# Varying a minibinder against a bacterial nucleotidyl transferase domain protein

Our target was a bacterial polymerase nucleotidyl transferase domain-containing protein.

Target sequence: MGISSIEDIAAYLKNNKRFFYERFGVTRMGIFGSFVREDQTSSSDIDMVVEMEKNRKNIHSFLEMKRLLEKELARKIDMGFEHSLKPIVREKIKGKIFYV

Starting binder: MSEELKRKLGNLLIIIYMVYLLGSQEEAREYGRKHGISEEIINKALAIYDKNPYADSLDNYANAIKEDVGKPEVLALSNEELEDIMEEVYPQQ

Predicted starting complex, target first:
């Protein structure tokens, strides 16, 4: 298990911010869920929210990024767009997101 | 799996993913109409989207689509396989 803590995830994402912007148009990445609560297990998914430049958003880039992260972090990624979350979900995670 | 079923699955998934990507059901409907997706399928996808107010990932919606269709061969699919079907129906240019 290569990734066991939020620090491991944050280090990878911070070290690759420029790549994600250049490749996918990513302008912001945040982590929430079990890794932020520090109750993750060896099988926990990584919950993420992202933002992308409007003109670079498309379904193929989104899936390619998700698959790349799953490969590099060796965990399933539950990824979504922060601005597209329904209000009840947005309220649930507000203030509980670790932005990199 | 039949080509008809693959197209149905791809159409349901792409409408939901377009709502998520664009933040607008209206734009997702317009996308569906431009690509010849029937109003029945568009409405079904958006109903699935609306019925899941606590969903916080696309995996929740993919699971909901599989359950709504309910066929054993669909329920046996992983979400990755369902996404592969969507990409087969709607390939990148």
């Amino acid at each position: 298990m290569g990734i066991s803590s939020i620090e491991d995830i944050a280090a990878y994402l911070k070290n690759n911010k420029r790549f994600f912007y250049e490749r996918f148009g990513v302008t912001r990445m945040g982590i929430f869920g079990s890794f932020v609560r520090e109750d993750q297990t060896s099988s926990s998914d990584i919950d993420m929210v992202v933002e992308m430049e409007k003109n670079r958003k498309n379904i193929h880039s989104f899936l390619e990024m998700k698959r790349l992260l799953e490969k590099e972090l060796a965990r399933k990624i539950d990824m979504g767009f922060e601005h597209s979350l329904k209000p009840i979900v947005r309220e649930k995670i507000k203030g509980k997101i670790f932005y990199v | 799996m039949s080509e008809e079923l693959k197209r149905k699955l791809g159409n349901l998934l792409i409408i939901i993913y377009m709502v998520y990507l664009l933040g607008s059901q209206e734009e997702a409907r317009e996308y569906g109409r431009k690509h010849g997706i029937s109003e029945e399928i568009i409405n079904k996808a958006l109903a699935i989207y609306d019925k899941n107010p606590y969903a916080d990932s696309l995996d929740n919606y993919a699971n909901a689509i599989k359950e709504d269709v309910g066929k054993p061969e669909v329920l046996a699919l992983s979400n990755e396989e369902l996404e592969d079907i969507m990409e087969e129906v709607y390939p990148q240019q």

Every structure and binding effect described here came from computational prediction, not from laboratory measurement.

## 1. Leu21 to Trp

Changing the binder's Leu21 to Trp brought a loss in predicted affinity. In helix 1, leucine had touched target Asn58 and Phe81 and made a backbone hydrogen bond with Lys57. Tryptophan also reached target Ile59 and Phe62 but lost that bond, so its bulk may have shifted the helix.

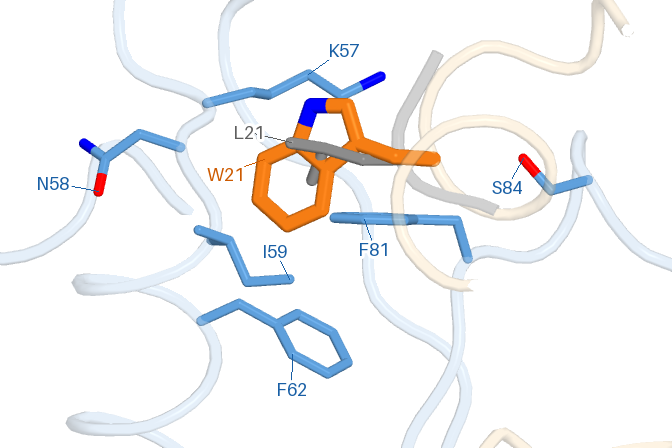
Leu21 to Trp, with the old side chain gray, the new one orange, and target residues including Lys57, Asn58 and Phe81 blue. The close-ups each come from a single predicted structure, whose polar contacts are dashed; the text counts only contacts that most of the models share.

## 2. Tyr20 to Trp, Asp50 to Glu, Glu87 to Trp

Once these three substitutions were in, predicted affinity was far lower, and the binder could not be placed reliably. Tyr20 had met target Gly80 and Ser84, Asp50 had grazed target Lys86, and Glu87 had engaged target His60, Leu63 and Arg67. We cannot single out a culprit.

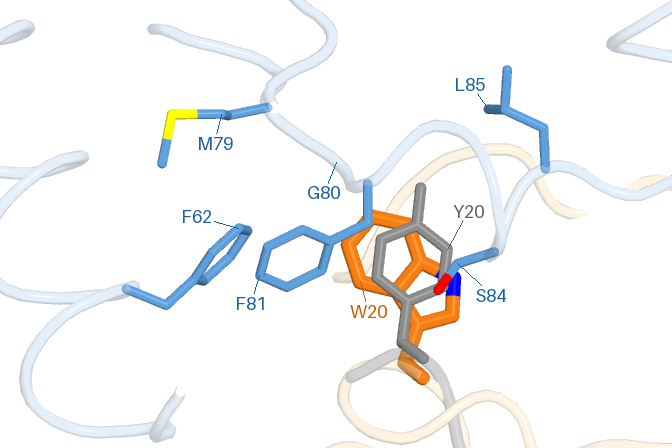
Tyr20 to Trp beside target Gly80, Phe81 and Ser84.

## 3. Leu58 to Lys

Leu58 to Lys, in helix 4, was predicted to be a neutral change. Lysine kept leucine's contact with target Phe62 and added Leu63 and Lys66. Its long hydrocarbon stem may have stood in for leucine, with the extra packing offsetting repulsion from target Lys66.

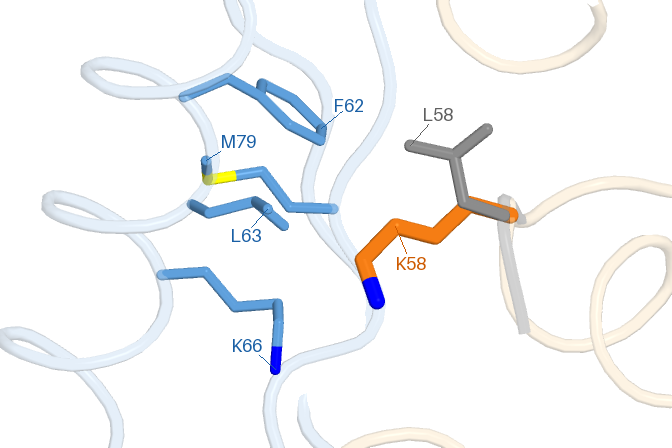
Leu58 to Lys beside target Phe62, Leu63 and Lys66.

## 4. Ile14 to Met, Tyr17 to Trp, Pro91 to Gln

The computed verdict on this design was an equivalent binder. Met14 still touched target Ile59, Trp17 extended from there to target Phe62 and Leu63, and Gln91 remained peripheral. Meanwhile, binder helix 6 lost some contacts with target His60 and Arg67, so gains and losses may have cancelled.

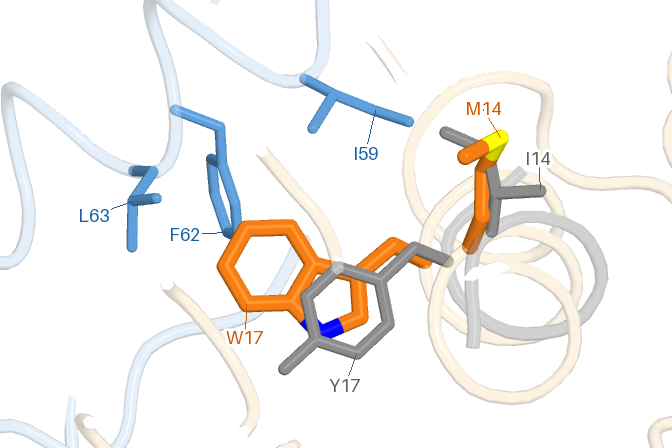
Tyr17 to Trp and Ile14 to Met beside target Ile59, Phe62 and Leu63.

## 5. Leu21 to Arg

Relative to the parent sequence, Leu21 to Arg was predicted to be severely detrimental to binding. No dependable complex emerged for us to inspect. Together with the tryptophan result, this suggested that the space near target Phe81 suited a nonpolar side chain of modest size.

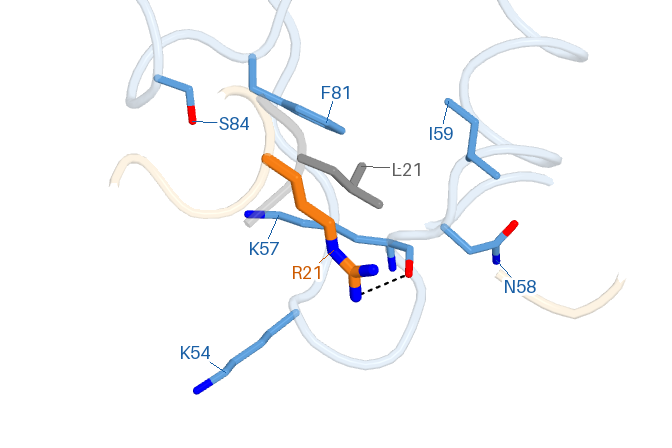
Leu21 to Arg beside target Lys57, Asn58 and Phe81.

## 6. Tyr20 to Met

All told, the Tyr20 to Met design was predicted to bind more strongly, and it became the parent sequence. This helix 1 position gave up packing against target Gly80, kept its backbone hydrogen bond with Ser84 and added one with His83. Binder Leu21 also bonded to target His83, and binder Tyr17 reached target Phe62. Perhaps the slimmer, flexible side chain let the helix settle.

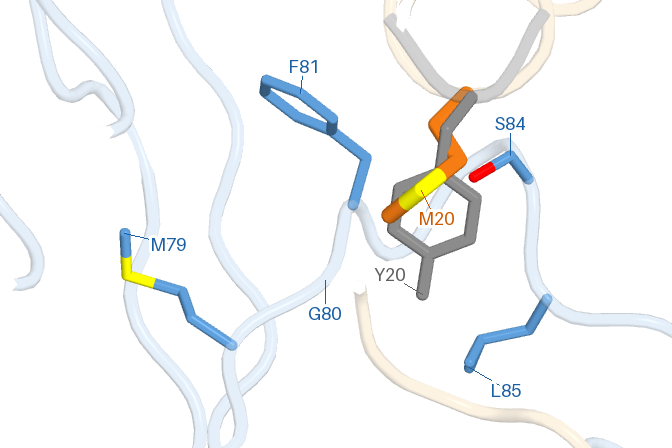
Tyr20 to Met beside target Gly80, Phe81 and Ser84.

## 7. Tyr17 to Phe

Tyr17 to Phe brought a large gain in predicted affinity and was carried forward. From helix 1, tyrosine had rested against target Ile59, Phe62 and Leu63. Phenylalanine kept the first two and exchanged Leu63 for Asn58 and Phe81. Removing the hydroxyl plausibly let the ring enter this largely nonpolar patch without burying a polar group.

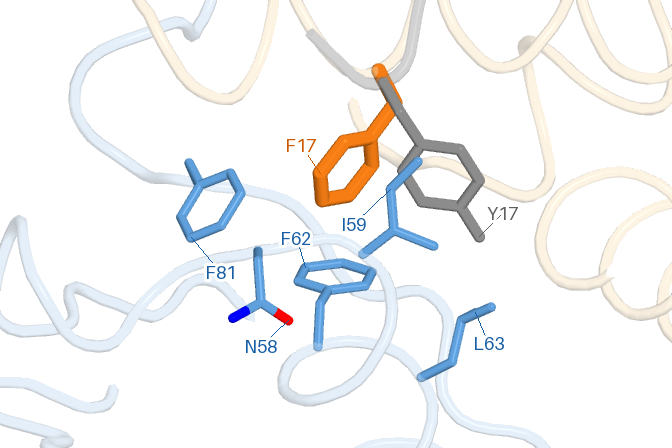
Tyr17 to Phe beside target Asn58, Ile59, Phe62 and Phe81.

## 8. Met20 to Gln

With Met20 changed to Gln, modelled affinity was much lower. Glutamine kept the backbone hydrogen bonds with target His83 and Ser84, but neighboring binder Leu21 lost its bond to His83. The two side chains are similar in size, so the likelier problem was placing a polar amide here.

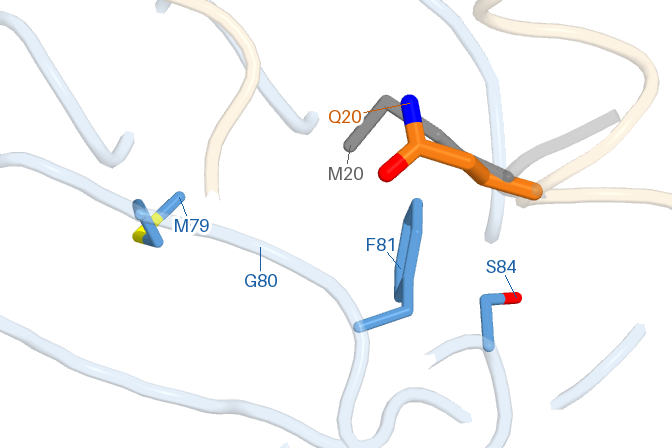
Met20 to Gln beside target Met79, Phe81 and Ser84.

## 9. Ser57 to Val

Ser57 to Val, in the loop before helix 4, was predicted to make a far worse binder. Both residues touched target Asp78 and Met79, so the local contacts explained little. Valine's branched shape may have strained the loop.

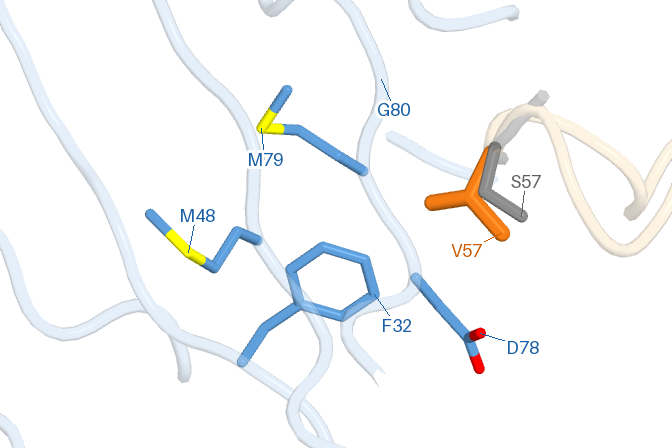
Ser57 to Val beside target Asp78, Met79 and Gly80.

## 10. Lys8 to Glu

For Lys8 to Glu, the prediction was an equivalent binder. Neither residue made lasting contact with the target, which probably explains why this helix 1 position tolerated a charge reversal.

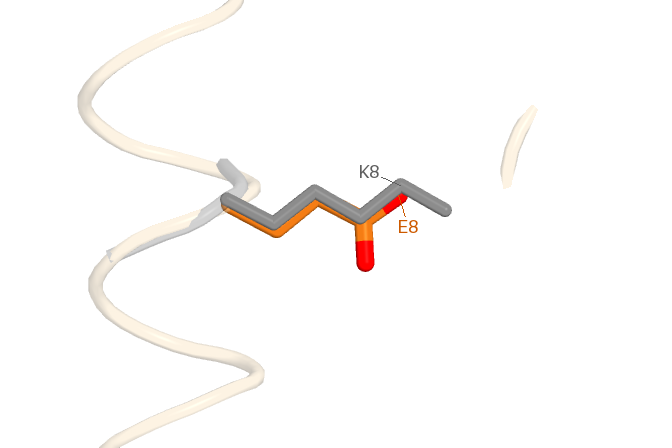
Lys8 to Glu, with no target residue near enough to draw.

## 11. Leu22 to Glu, Tyr61 to Pro, Glu87 to Ala

Together, these substitutions were expected to harm binding greatly. Position 22 stayed marginal, but Pro61 lost tyrosine's hydrogen bond to target Lys86, and Ala87 lost glutamate's hydrogen bond to target His60 and salt bridge with Arg67. Proline may also have disturbed helix 4, though we cannot separate these effects.

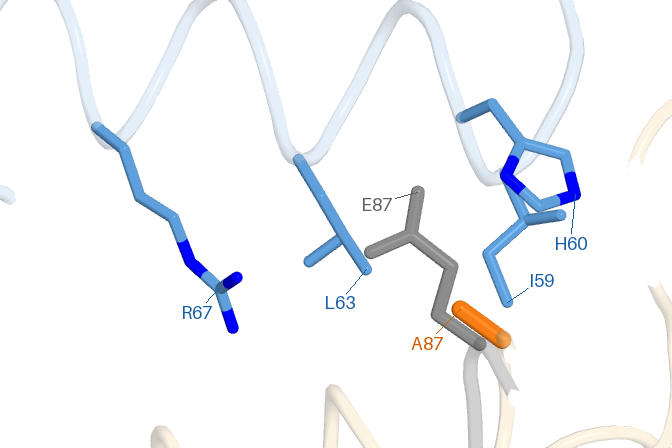
Glu87 to Ala beside target His60, Leu63 and Arg67.

## 12. Ser57 to Gln

Overall, the Ser57 to Gln design was predicted to bind far more weakly. Yet glutamine added packing against target Phe32 and hydrogen bonds to the backbone of Met48 and Asp78. Farther away, binder Met86 lost target Leu63, as it had with valine. Both larger residues may therefore have pushed the binder out of alignment.

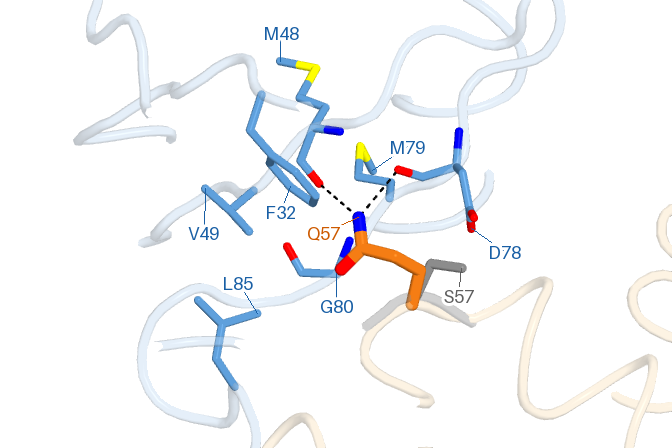
Ser57 to Gln beside target Phe32, Met48 and Asp78.

## 13. Ile14 to Leu

Ile14 to Leu left predicted affinity level with the parent sequence. Leucine only brushed target Ile59, where isoleucine had packed, while binder Glu83 gained a salt bridge with target Arg67. The exact nonpolar shape at this helix 1 position seemed to matter little.

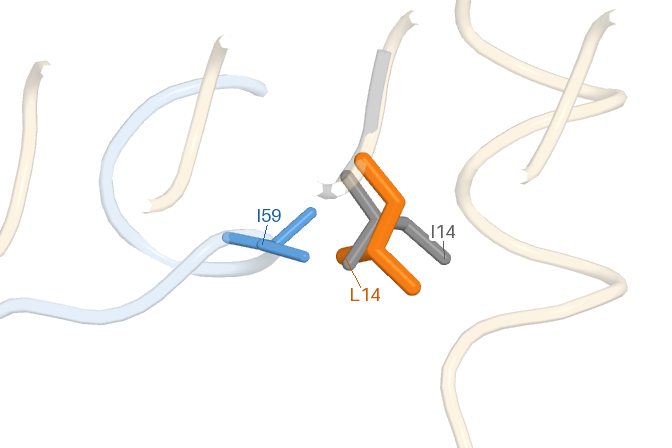
Ile14 to Leu beside target Ile59.

## 14. Pro53 to Asp

Once Pro53 became Asp, predicted affinity was essentially unchanged. This loop position went from skimming the target to forming a salt bridge with its Lys86. However, binder Tyr61 lost its hydrogen bond to that lysine, suggesting an even trade.

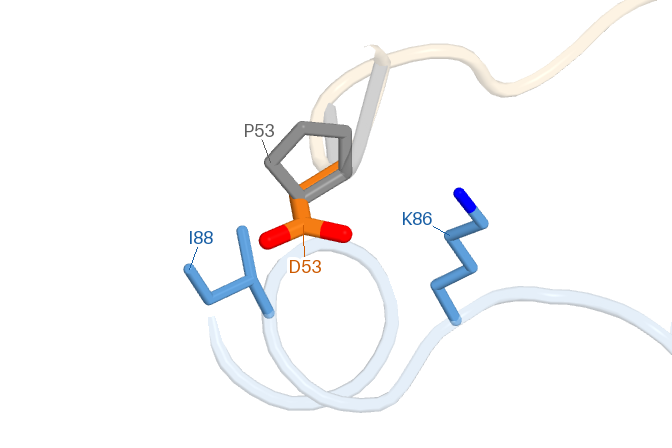
Pro53 to Asp beside target Lys86 and Ile88.

## 15. Asp56 to Phe, Glu83 to Phe, Pro91 to Asp

This trio was predicted to make a better binder and became the parent sequence. In the loop, Asp56 had sat near the like charge of target Asp47, whereas Phe56 lay against target Phe32, Asp47, Asp78 and Leu85. In helix 6, Phe83 kept contact with target Leu63 but lost the salt bridge with Lys66, and Asp91 gained a hydrogen bond to target His60. Relieving repulsion may have helped, but no substitution was tested alone.

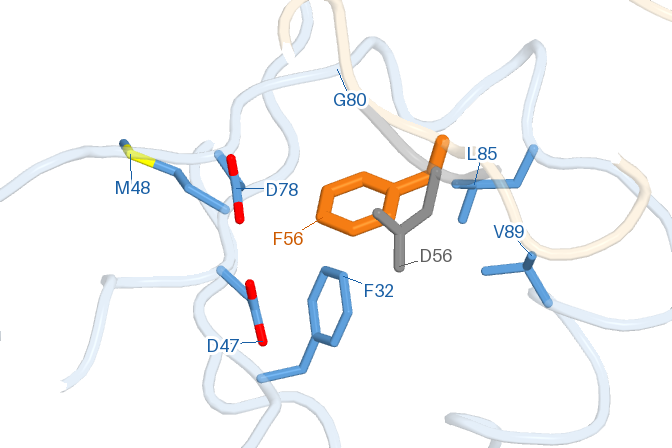
Asp56 to Phe beside target Phe32, Asp47, Asp78 and Leu85.

## 16. Asp91 to Ile

The computed verdict on Asp91 to Ile was a comparable binder. Packing against target His60 replaced the hydrogen bond to it, suggesting that this bond was not essential to the preceding gain.

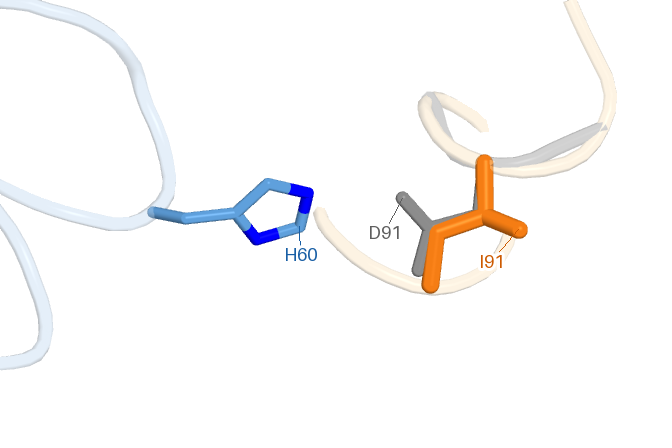
Asp91 to Ile beside target His60.

## 17. Pro53 to Asp

Against the newer parent sequence, Pro53 to Asp was again predicted to be neutral for binding. Proline's packing against target Ile88 faded and binder Tyr61 lost its bond to target Lys86. Binder Phe83 reached target Lys66, perhaps compensating.

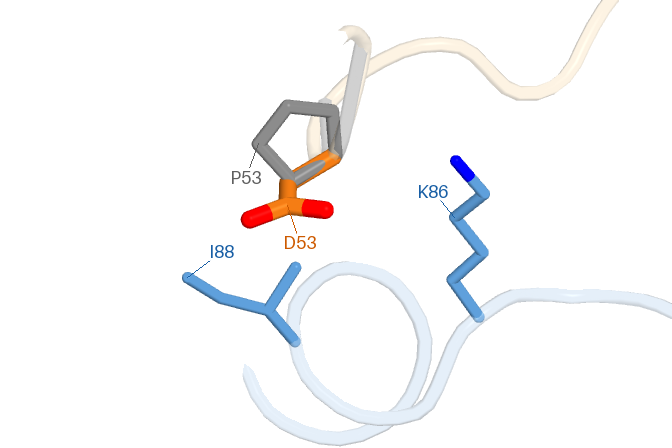
Pro53 to Asp near target Lys86 and Ile88.

## What this target wants from a binder

Design 15 was the best overall, with far better predicted binding than the start. It carried Tyr17 to Phe, Tyr20 to Met, Asp56 to Phe, Glu83 to Phe and Pro91 to Asp.

Its sequence: MSEELKRKLGNLLIIIFMVMLLGSQEEAREYGRKHGISEEIINKALAIYDKNPYAFSLDNYANAIKEDVGKPEVLALSNEELFDIMEEVYDQQ

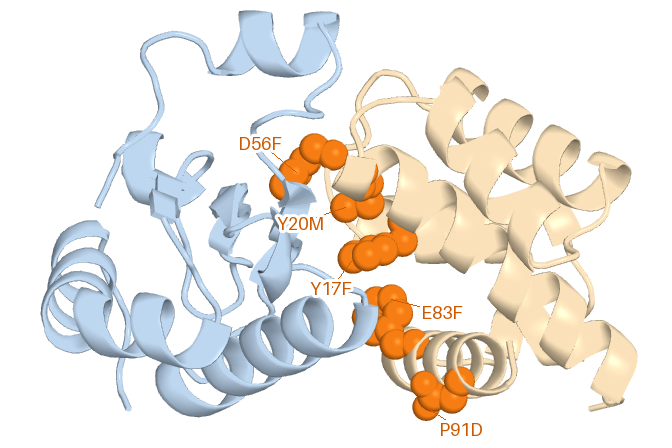
The whole final complex, with the target pale blue, the binder pale orange, and side chains differing from the start as orange spheres.

So what should we take away? The predictions favored a closely fitted nonpolar face on binder helix 1: phenylalanine at 17 against target Ile59, Phe62 and Phe81, methionine at 20 and leucine at 21. In the binder loop, they favored a small serine at 57, beside target Asp78 and Met79. Phenylalanines at binder positions 56 and 83 were supported only as part of a combination.

Around that core, the favored design retained polar partners: binder Asp59 for target Lys66, binder Asp84 and Glu87 for target Arg67, and binder Tyr61 for target Lys86.

Within the binder, the predictions argued against a bulky or positively charged residue at 21, a polar amide at 20, and enlarging 57. They also warned against judging a substitution by its added contacts, since Trp21 and Gln57 both touched more of the target and fared worse.